# Shaping a minibinder against YbaQ

The target is YbaQ, a putative bacterial HTH-type transcriptional regulator: MARLPTHRPPTHPGEILREEFLKPLGMTQRELASRIGVSYPRVNELVQGKRGMTPDTALRLARLFGTTPEFWLQGQLHWDLYHAMHSRKAKAIEKIKPLAVA

The starting binder: MISLTFLEQLVREAEQSVESAIGLIRMLAKHKAERNPDAFAEFLRSVYSEFSKQDSAAAKRVLPELKKLYEEYERRLEQ

Backbone model:
Amino acid sequence: MARLPTHRPPTHPGEILREEFLKPLGMTQRELASRIGVSYPRVNELVQGKRGMTPDTALRLARLFGTTPEFWLQGQLHWDLYHAMHSRKAKAIEKIKPLAVA
Amino acid sequence: MISLTFLEQLVREAEQSVESAIGLIRMLAKHKAERNPDAFAEFLRSVYSEFSKQDSAAAKRVLPELKKLYEEYERRLEQ
């Protein structure tokens, strides 16, 4: 928790890909799909936030852009953790009693 | 406008691999410089500011490279 802020919403990893990589590089979604060997709908759904960043996609993007795979997977983790902590289930989670407190 | 999430991700990337973070920053800065000098300057200021907040070995290695990149860019503008 200390390394991932959870008090403000993060940007979805697909939006990071679109805004911080594709746009500056002048790369289309179709060109990205071709370069990393996945379907265009898979890229399109990712950049629209309709699809999560998977380990397979993270490995492909890491190879193409020279990042670590963790760059992409930590972005997805941050997104998922934030939304879980702010979901309707959050009150139920908070009621779980920690085990064996000294 | 560079997102706060992306800046935080660059810091974490440098903790995983300083070389990967520097390479990424250089690649993106080069493309921004080719398109818009103001976009380049804003990018480097934002990245420099975020890394300057860090008290880490990774930041100590990244910050000098950002300064070099800015100086390289300034020299090209003067020519």
């Amino acid at each position: 928790m200390a390394r991932l802020p959870t008090h403000r919403p993060p940007t979805h990893p697909g939006e990071i890909l679109r805004e911080e990589f594709l746009k500056p590089l002048g790369m289309t979604q179709r060109e990205l799909a071709s370069r990393i060997g996945v379907s265009y709908p898979r890229v399109n759904e990712l950049v629209q936030g309709k699809r999560g960043m998977t380990p397979d996609t993270a490995l492909r993007l890491a190879r193409l852009f020279g990042t670590t795979p963790e760059f992409w997977l930590q972005g997805q983790l941050h997104w998922d953790l934030y939304h879980a902590m702010h979901s309707r289930k959050a009150k139920a989670i908070e009621k779980i009693k920690p085990l064996a407190v000294a | 406008m560079i997102s706060l999430t992306f800046l935080e991700q660059l810091v974490r990337e440098a903790e995983q691999s300083v070389e990967s973070a520097i390479g990424l920053i250089r690649m993106l800065a080069k493309h921004k410089a080719e398109r818009n000098p103001d976009a380049f300057a804003e990018f480097l200021r934002s990245v420099y500011s975020e890394f300057s907040k860090q008290d880490s070995a990774a930041a100590k290695r990244v910050l000098p490279e950002l300064k070099k990149l800015y100086e390289e860019y300034e020299r090209r503008l003067e020519q």

Every structure and binding outcome here comes from prediction, not measurement.

## The two contact helices

The starting design is the first template, the design to beat. Its Phe6 nestles among target Ile16, Glu20, Phe21 and Phe71, Glu8 pairs with target Arg8, and Leu10 and Lys32 make marginal contact. Is F6L+E8D+L10F+K32V a gain or a loss?

A large predicted loss, with no reliable placement. Leucine may underfill the ring's hydrophobic site.

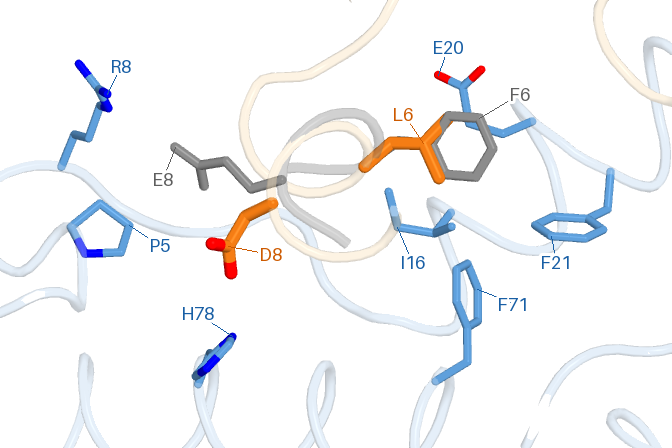
F6L and E8D near target Arg8, Phe21 and Phe71, with old side chains gray, new ones orange and target residues blue. These views use one predicted model apiece and draw its polar contacts as dashes; the text counts only contacts that most of the models share.

Binder Leu28 and His31 rest against target Leu25, while Gln16 skims target Glu70. Does F6V+Q16H+L28K+H31E improve binding?

No, predicted binding collapses, leaving the placement uncertain. Shrinking Phe6 and putting charges beside a leucine could both hurt.

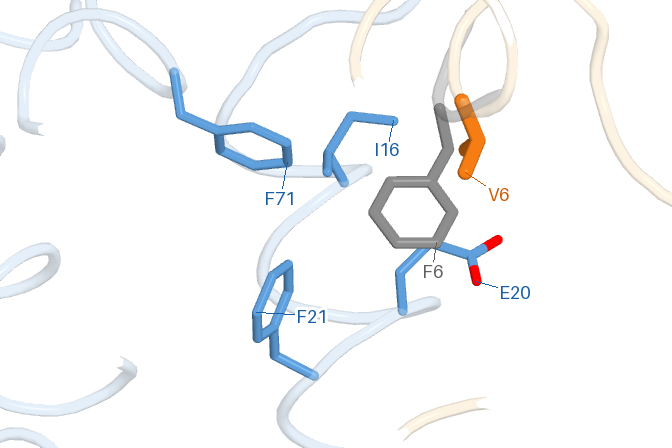
F6V beside target Ile16, Glu20, Phe21 and Phe71.

Binder Glu13 hydrogen-bonds to target Thr68, Leu4 meets target Arg8, and Leu10 and Arg35 graze the surface. Keep or cut L4Y+L10Q+E13A+R35I?

Cut: modelled binding is far worse, and no dependable complex emerges. Alanine cannot make Glu13's bonds, and glutamine may disturb the binder's own packing.

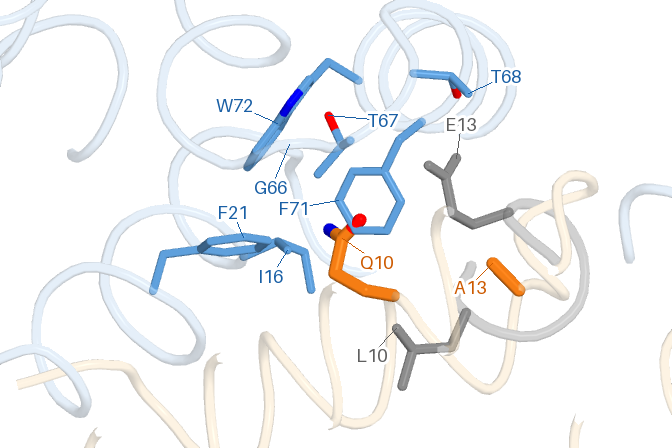
E13A and L10Q overlaid on the template's pose, near target Thr68 and Phe71.

## Around target Thr11 and Phe71

Binder Thr5 hydrogen-bonds to target Thr11, Gln9 to target Phe71's backbone, and Leu24 touches target Phe21. Would T5D+Q9L+L24V bind better or worse?

Better, by prediction, so it becomes the template. Asp5 keeps the Thr11 bonds and adds a salt bridge to target Arg8. Leu9 spreads across target Ile16, Phe71, Gln74 and Gly75, and Val24 adds target Thr67. Charge pairing and nonpolar burial probably both help.

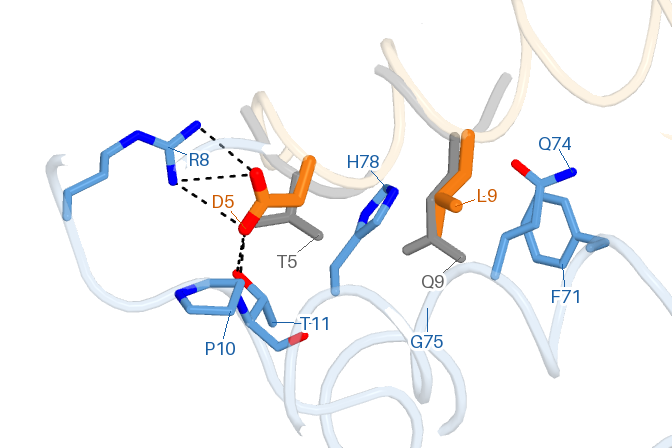
T5D and Q9L near target Arg8, Thr11 and Phe71.

Besides Asp5's bonds, the binder has Arg12 against target Gln74 and Leu28 against target Phe21 and Leu25. Is D5N+R12E+L28V a gain?

It is a large computed loss. Asn5 gives up the salt bridge and the bond to Thr11's side chain, and Val28 leaves its hydrophobic partners. Binder Glu8 pairing with target Arg8, and Glu12 bonding to target His78, apparently cannot compensate.

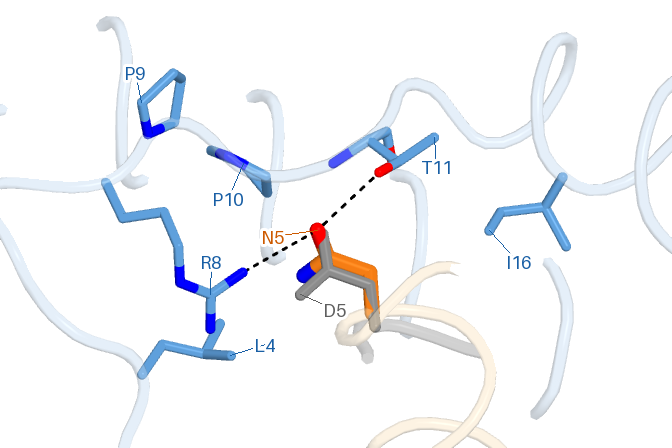
D5N near target Arg8, Pro10 and Thr11.

Binder Ile2 brushes target Glu20, Ser3 bonds to it through the backbone, and Gln16 lies against target Glu70. Does I2A+S3R+Q16R help?

Yes, predicted binding rises, and this becomes the template. Arg3 forms a salt bridge with Glu20, Arg16 hydrogen-bonds to target Thr68 and Gln74, and Ala2 meets target Glu19. Long cationic side chains plausibly suit these acidic edges.

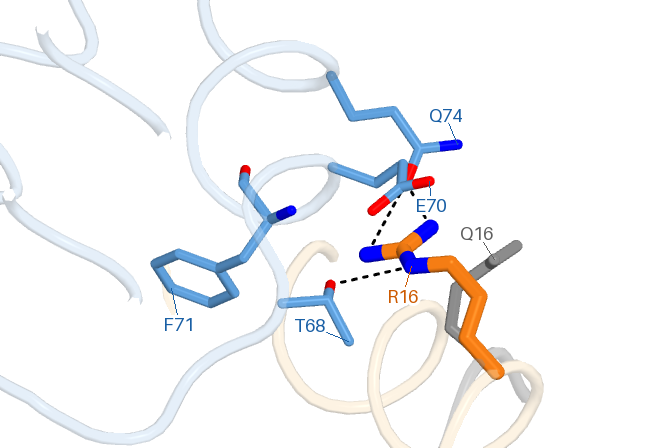
Q16R among target Thr68, Glu70 and Gln74.

Binder Phe6, Leu9 and, faintly, Leu10 all touch target Phe71. What is the call on F6Y+L9F+L10A?

Cut: predicted binding plunges, with no trustworthy arrangement. An added hydroxyl, a bulkier neighbour and a shortened leucine may together spoil the fit.

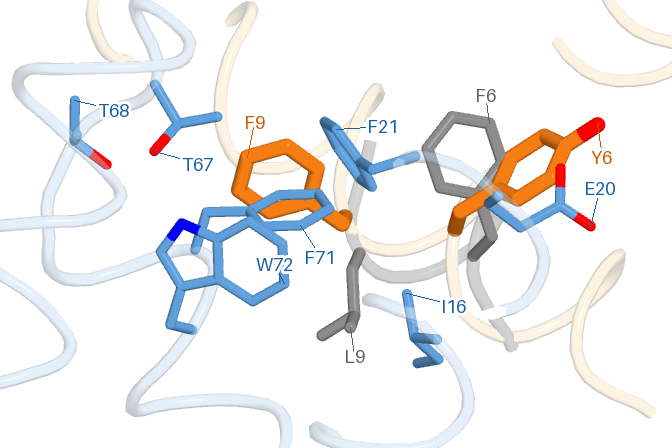
L9F and F6Y overlaid on the template's pose, near target Phe21 and Phe71.

Binder Asp5 holds target Arg8 and Thr11, while His31 and Lys32 meet target Leu25 and Pro24. Would D5V+H31M+K32T do better or worse?

Worse, in the model. Met31 retains Leu25 and Thr32 loosens from Pro24. Val5 touches Thr11 and target Ile16 but makes no polar bonds, the likeliest cost.

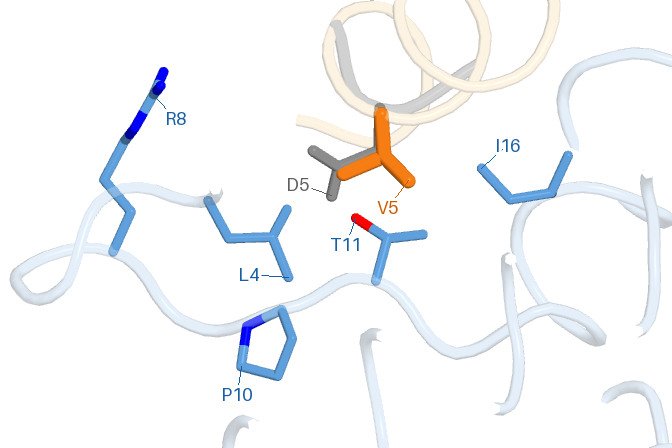
D5V near target Arg8, Thr11 and Ile16.

## The Thr68 loop and Pro24 edge

Binder Glu8 now lacks a steady partner, Glu13 bonds to target Thr68, and His31 and Lys32 still meet target Leu25 and Pro24. Is E8K+E13D+H31A+K32H a gain or a loss?

A predicted gain, and the next template. Asp13 preserves the Thr68 bonds, Ala31 touches both Pro24 and Leu25, and His32 stays at Pro24. Alanine may allow a closer fit, but the contacts explain little: Lys8 even sits near the like-charged target Arg8.

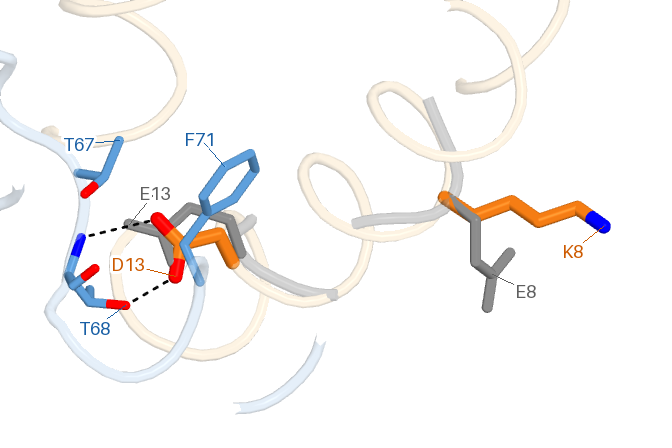
E13D, beside target Thr68 and Phe71, and E8K.

Binder Leu9 covers target Phe71, Asp13 grips target Thr68, and Leu28 meets target Phe21 and Leu25. Does L9A+D13L+L28A strengthen binding?

No, it is predicted to weaken greatly, and the binder settles differently. Ala9 moves to target Pro24, Leu13 lies against Phe21 and Phe71, and Ala28 loses contact. Too many anchors probably vanish together.

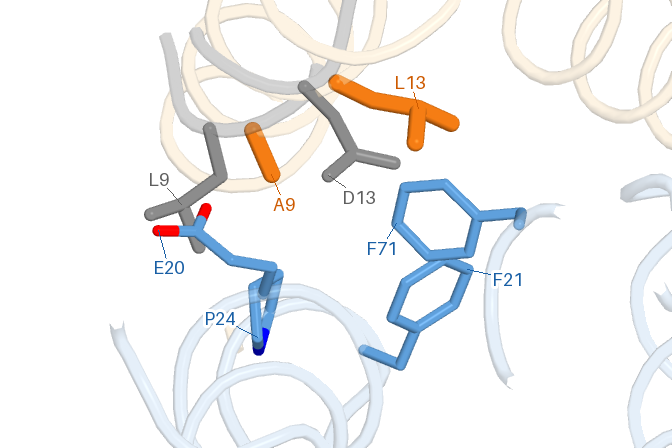
D13L and L9A near target Phe21, Pro24 and Phe71, with the old binder overlaid on the new pose.

Binder Phe6 fills its hydrophobic site, Arg16 bonds to target Thr68 and Gln74, and Ala31 adjoins target Pro24 and Leu25. Keep or cut F6Q+R16K+A31Q?

Cut: computed binding is much worse and the placement unresolved. Polar glutamine seems a poor substitute for the ring, though the other changes may contribute.

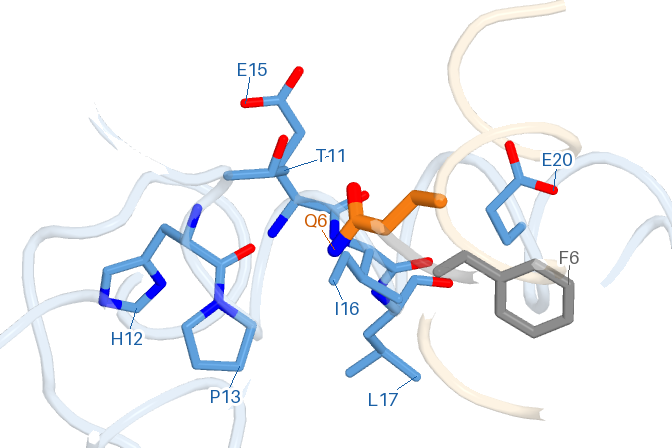
F6Q overlaid on the template's pose, near target Ile16 and Glu20.

Binder Asp13 bonds to target Thr68, while Arg12 and Ser20 only skim target Gln74 and Gly66, respectively. Would R12P+D13E+S20A bind better or worse?

Neither; predicted binding is about level, so the template stays. Glu13 makes the same bonds, suggesting either acid serves. Pro12 and Ala20 remain peripheral, though proline generally strains helices.

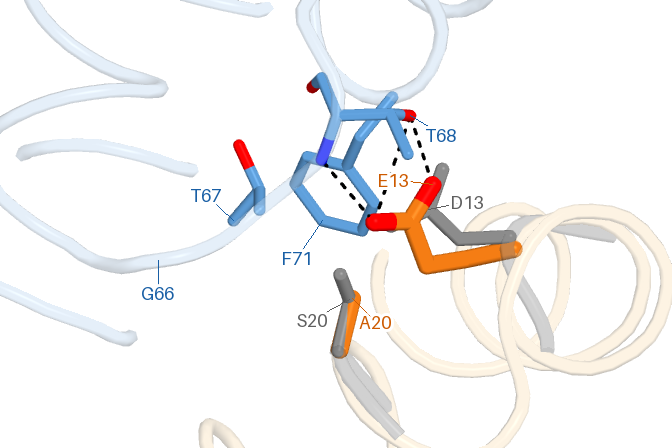
D13E and S20A near target Gly66, Thr68 and Phe71.

## The amino end and the rim

Binder Met1 bonds through its backbone to target Thr11, Arg12 grazes target Gln74, Arg35 touches target Pro24, and Arg45 has no steady partner. Is M1G+R12G+R35K+R45G a gain or a loss?

A predicted wash, leaving the template unchanged. Gly1 keeps the backbone bond, which needs no side chain. Lys35 gains a bond to target Lys23's backbone, perhaps offsetting the loss of binder Asp5's salt bridge.

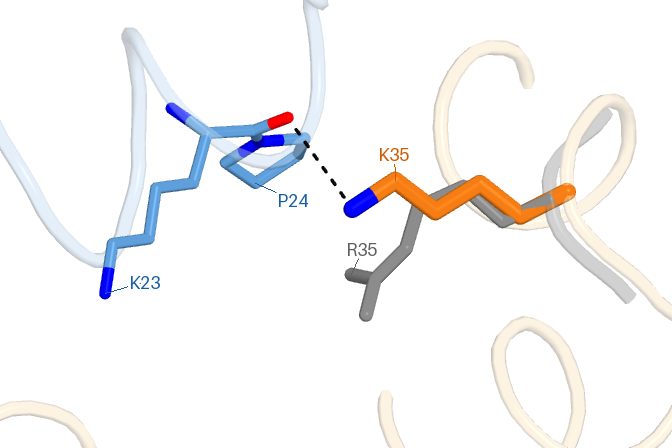
R35K beside target Lys23 and Pro24.

Binder Asp5 engages target Arg8 and Thr11, Leu9 covers target Phe71, and Arg12 and Ser20 are peripheral. Does D5I+L9F+R12E+S20D improve things?

No, modelled binding falls. Phe9 reaches further, to target Ile16 and His78, but Ile5 forfeits the polar bonds, as valine did. Extra nonpolar contact seemingly cannot replace them.

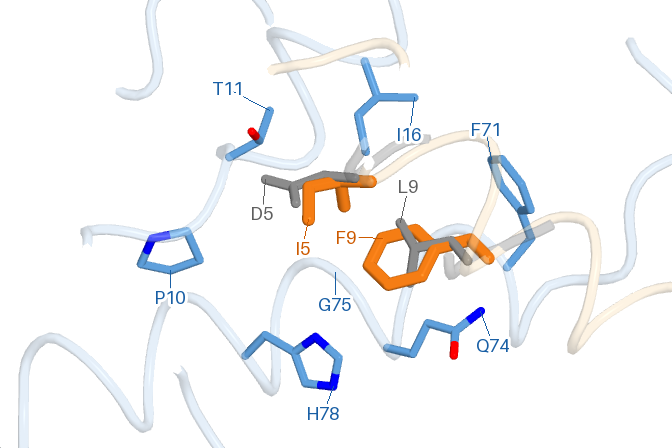
L9F and D5I near target Thr11, Phe71 and His78.

Binder Asp5 and Phe6 occupy their usual sites, Leu10 brushes target Phe71, and Ala31 meets target Pro24 and Leu25. What is the call on D5E+F6I+L10V+A31L?

Cut: predicted binding drops steeply, without a credible placement. Glutamate preserves the charge, so its extra length or the smaller residues at binder positions 6 and 10 may be responsible.

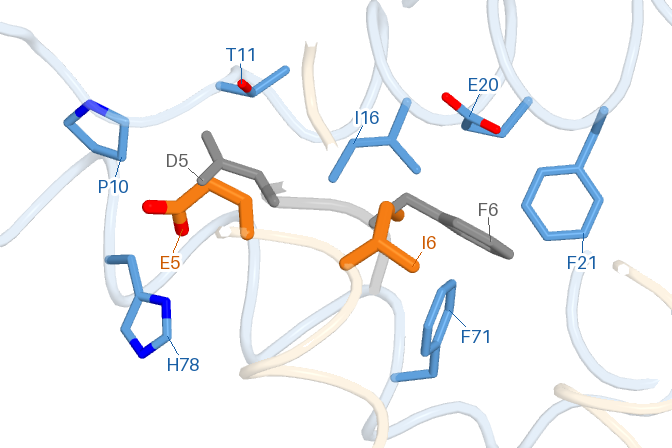
D5E and F6I near target Thr11, Ile16 and Phe21.

Binder Ala2 touches target Glu19, Arg3 pairs with target Glu20, Asp13 bonds to target Thr68, and Ser20 skims it. Would A2V+R3L+D13E+S20A fare better or worse?

About the same, by prediction, so the template stands. Leu3 loses the salt bridge, but Val2 contacts more of the target, including Glu15 and Ile16, possibly balancing it. Glu13 again holds Thr68.

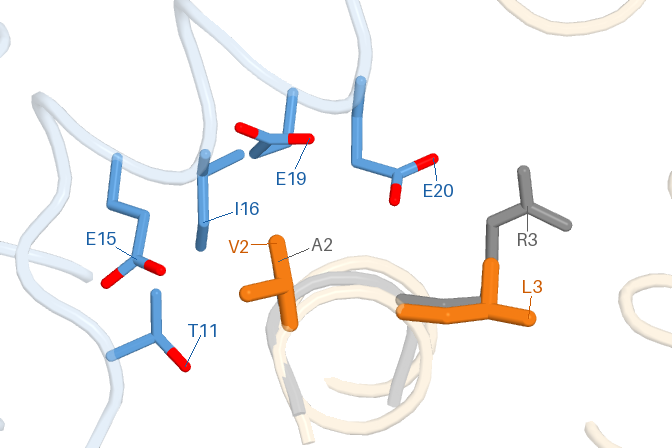
A2V and R3L near target Ile16, Glu19 and Glu20.

Binder Leu9 spans target Phe71, Gln74 and Gly75, Arg16 bonds to target Thr68 and Gln74, and Val24 meets target Phe21 and Thr67. Is L9V+R16H+V24Y a gain or a loss?

A predicted loss. Val9 retains only Phe71, His16 drops the Thr68 bond, and Tyr24 trades Phe21 for Phe71. Binder Asp13 and Leu28 also shed contacts, suggesting the tyrosine may wedge the surfaces apart.

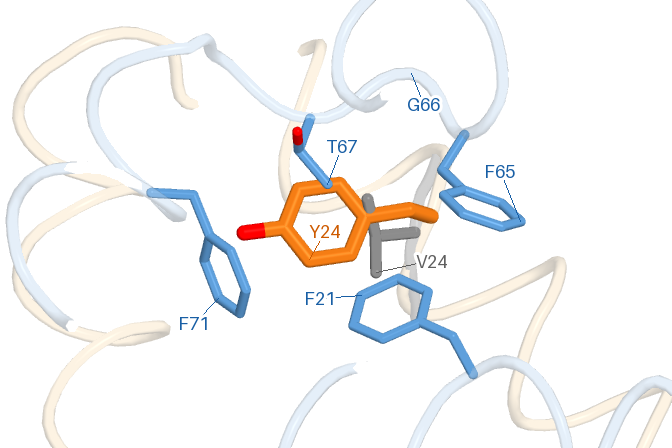
V24Y near target Phe21, Thr67 and Phe71.

## What YbaQ wants from a binder

The best design combines the steps T5D+Q9L+L24V, I2A+S3R+Q16R and E8K+E13D+H31A+K32H. It has a confidently modelled interface and far better predicted binding than the start.

Its sequence: MARLDFLKLLVRDAERSVESAIGVIRMLAKAHAERNPDAFAEFLRSVYSEFSKQDSAAAKRVLPELKKLYEEYERRLEQ

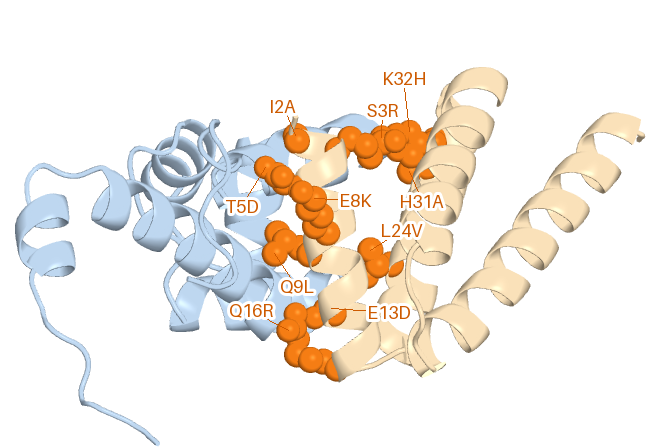
The final complex, with the target pale blue, the binder pale orange and side chains that differ from the start as orange spheres.

No change was tried alone, so each preference is an inference. The predictions favor a hydrophobic centre on the binder: Phe6 against target Ile16, Phe21 and Phe71, Leu9 over Phe71, and Val24 and Leu28 by Phe21. Around it they favor Asp5 for target Arg8 and Thr11, either acid at position 13 for target Thr68, and Arg16 for Thr68 and Gln74. Small Ala31 appears to suit target Pro24 and Leu25. Binder Arg3 pairs with target Glu20 but seems replaceable, and positions 1, 12 and 20 look tolerant.

The predictions discourage replacing binder Phe6, Leu10 or Leu28, since every such variant fares far worse. They also weigh against shrinking Leu9 or removing the acid at position 5 or 13.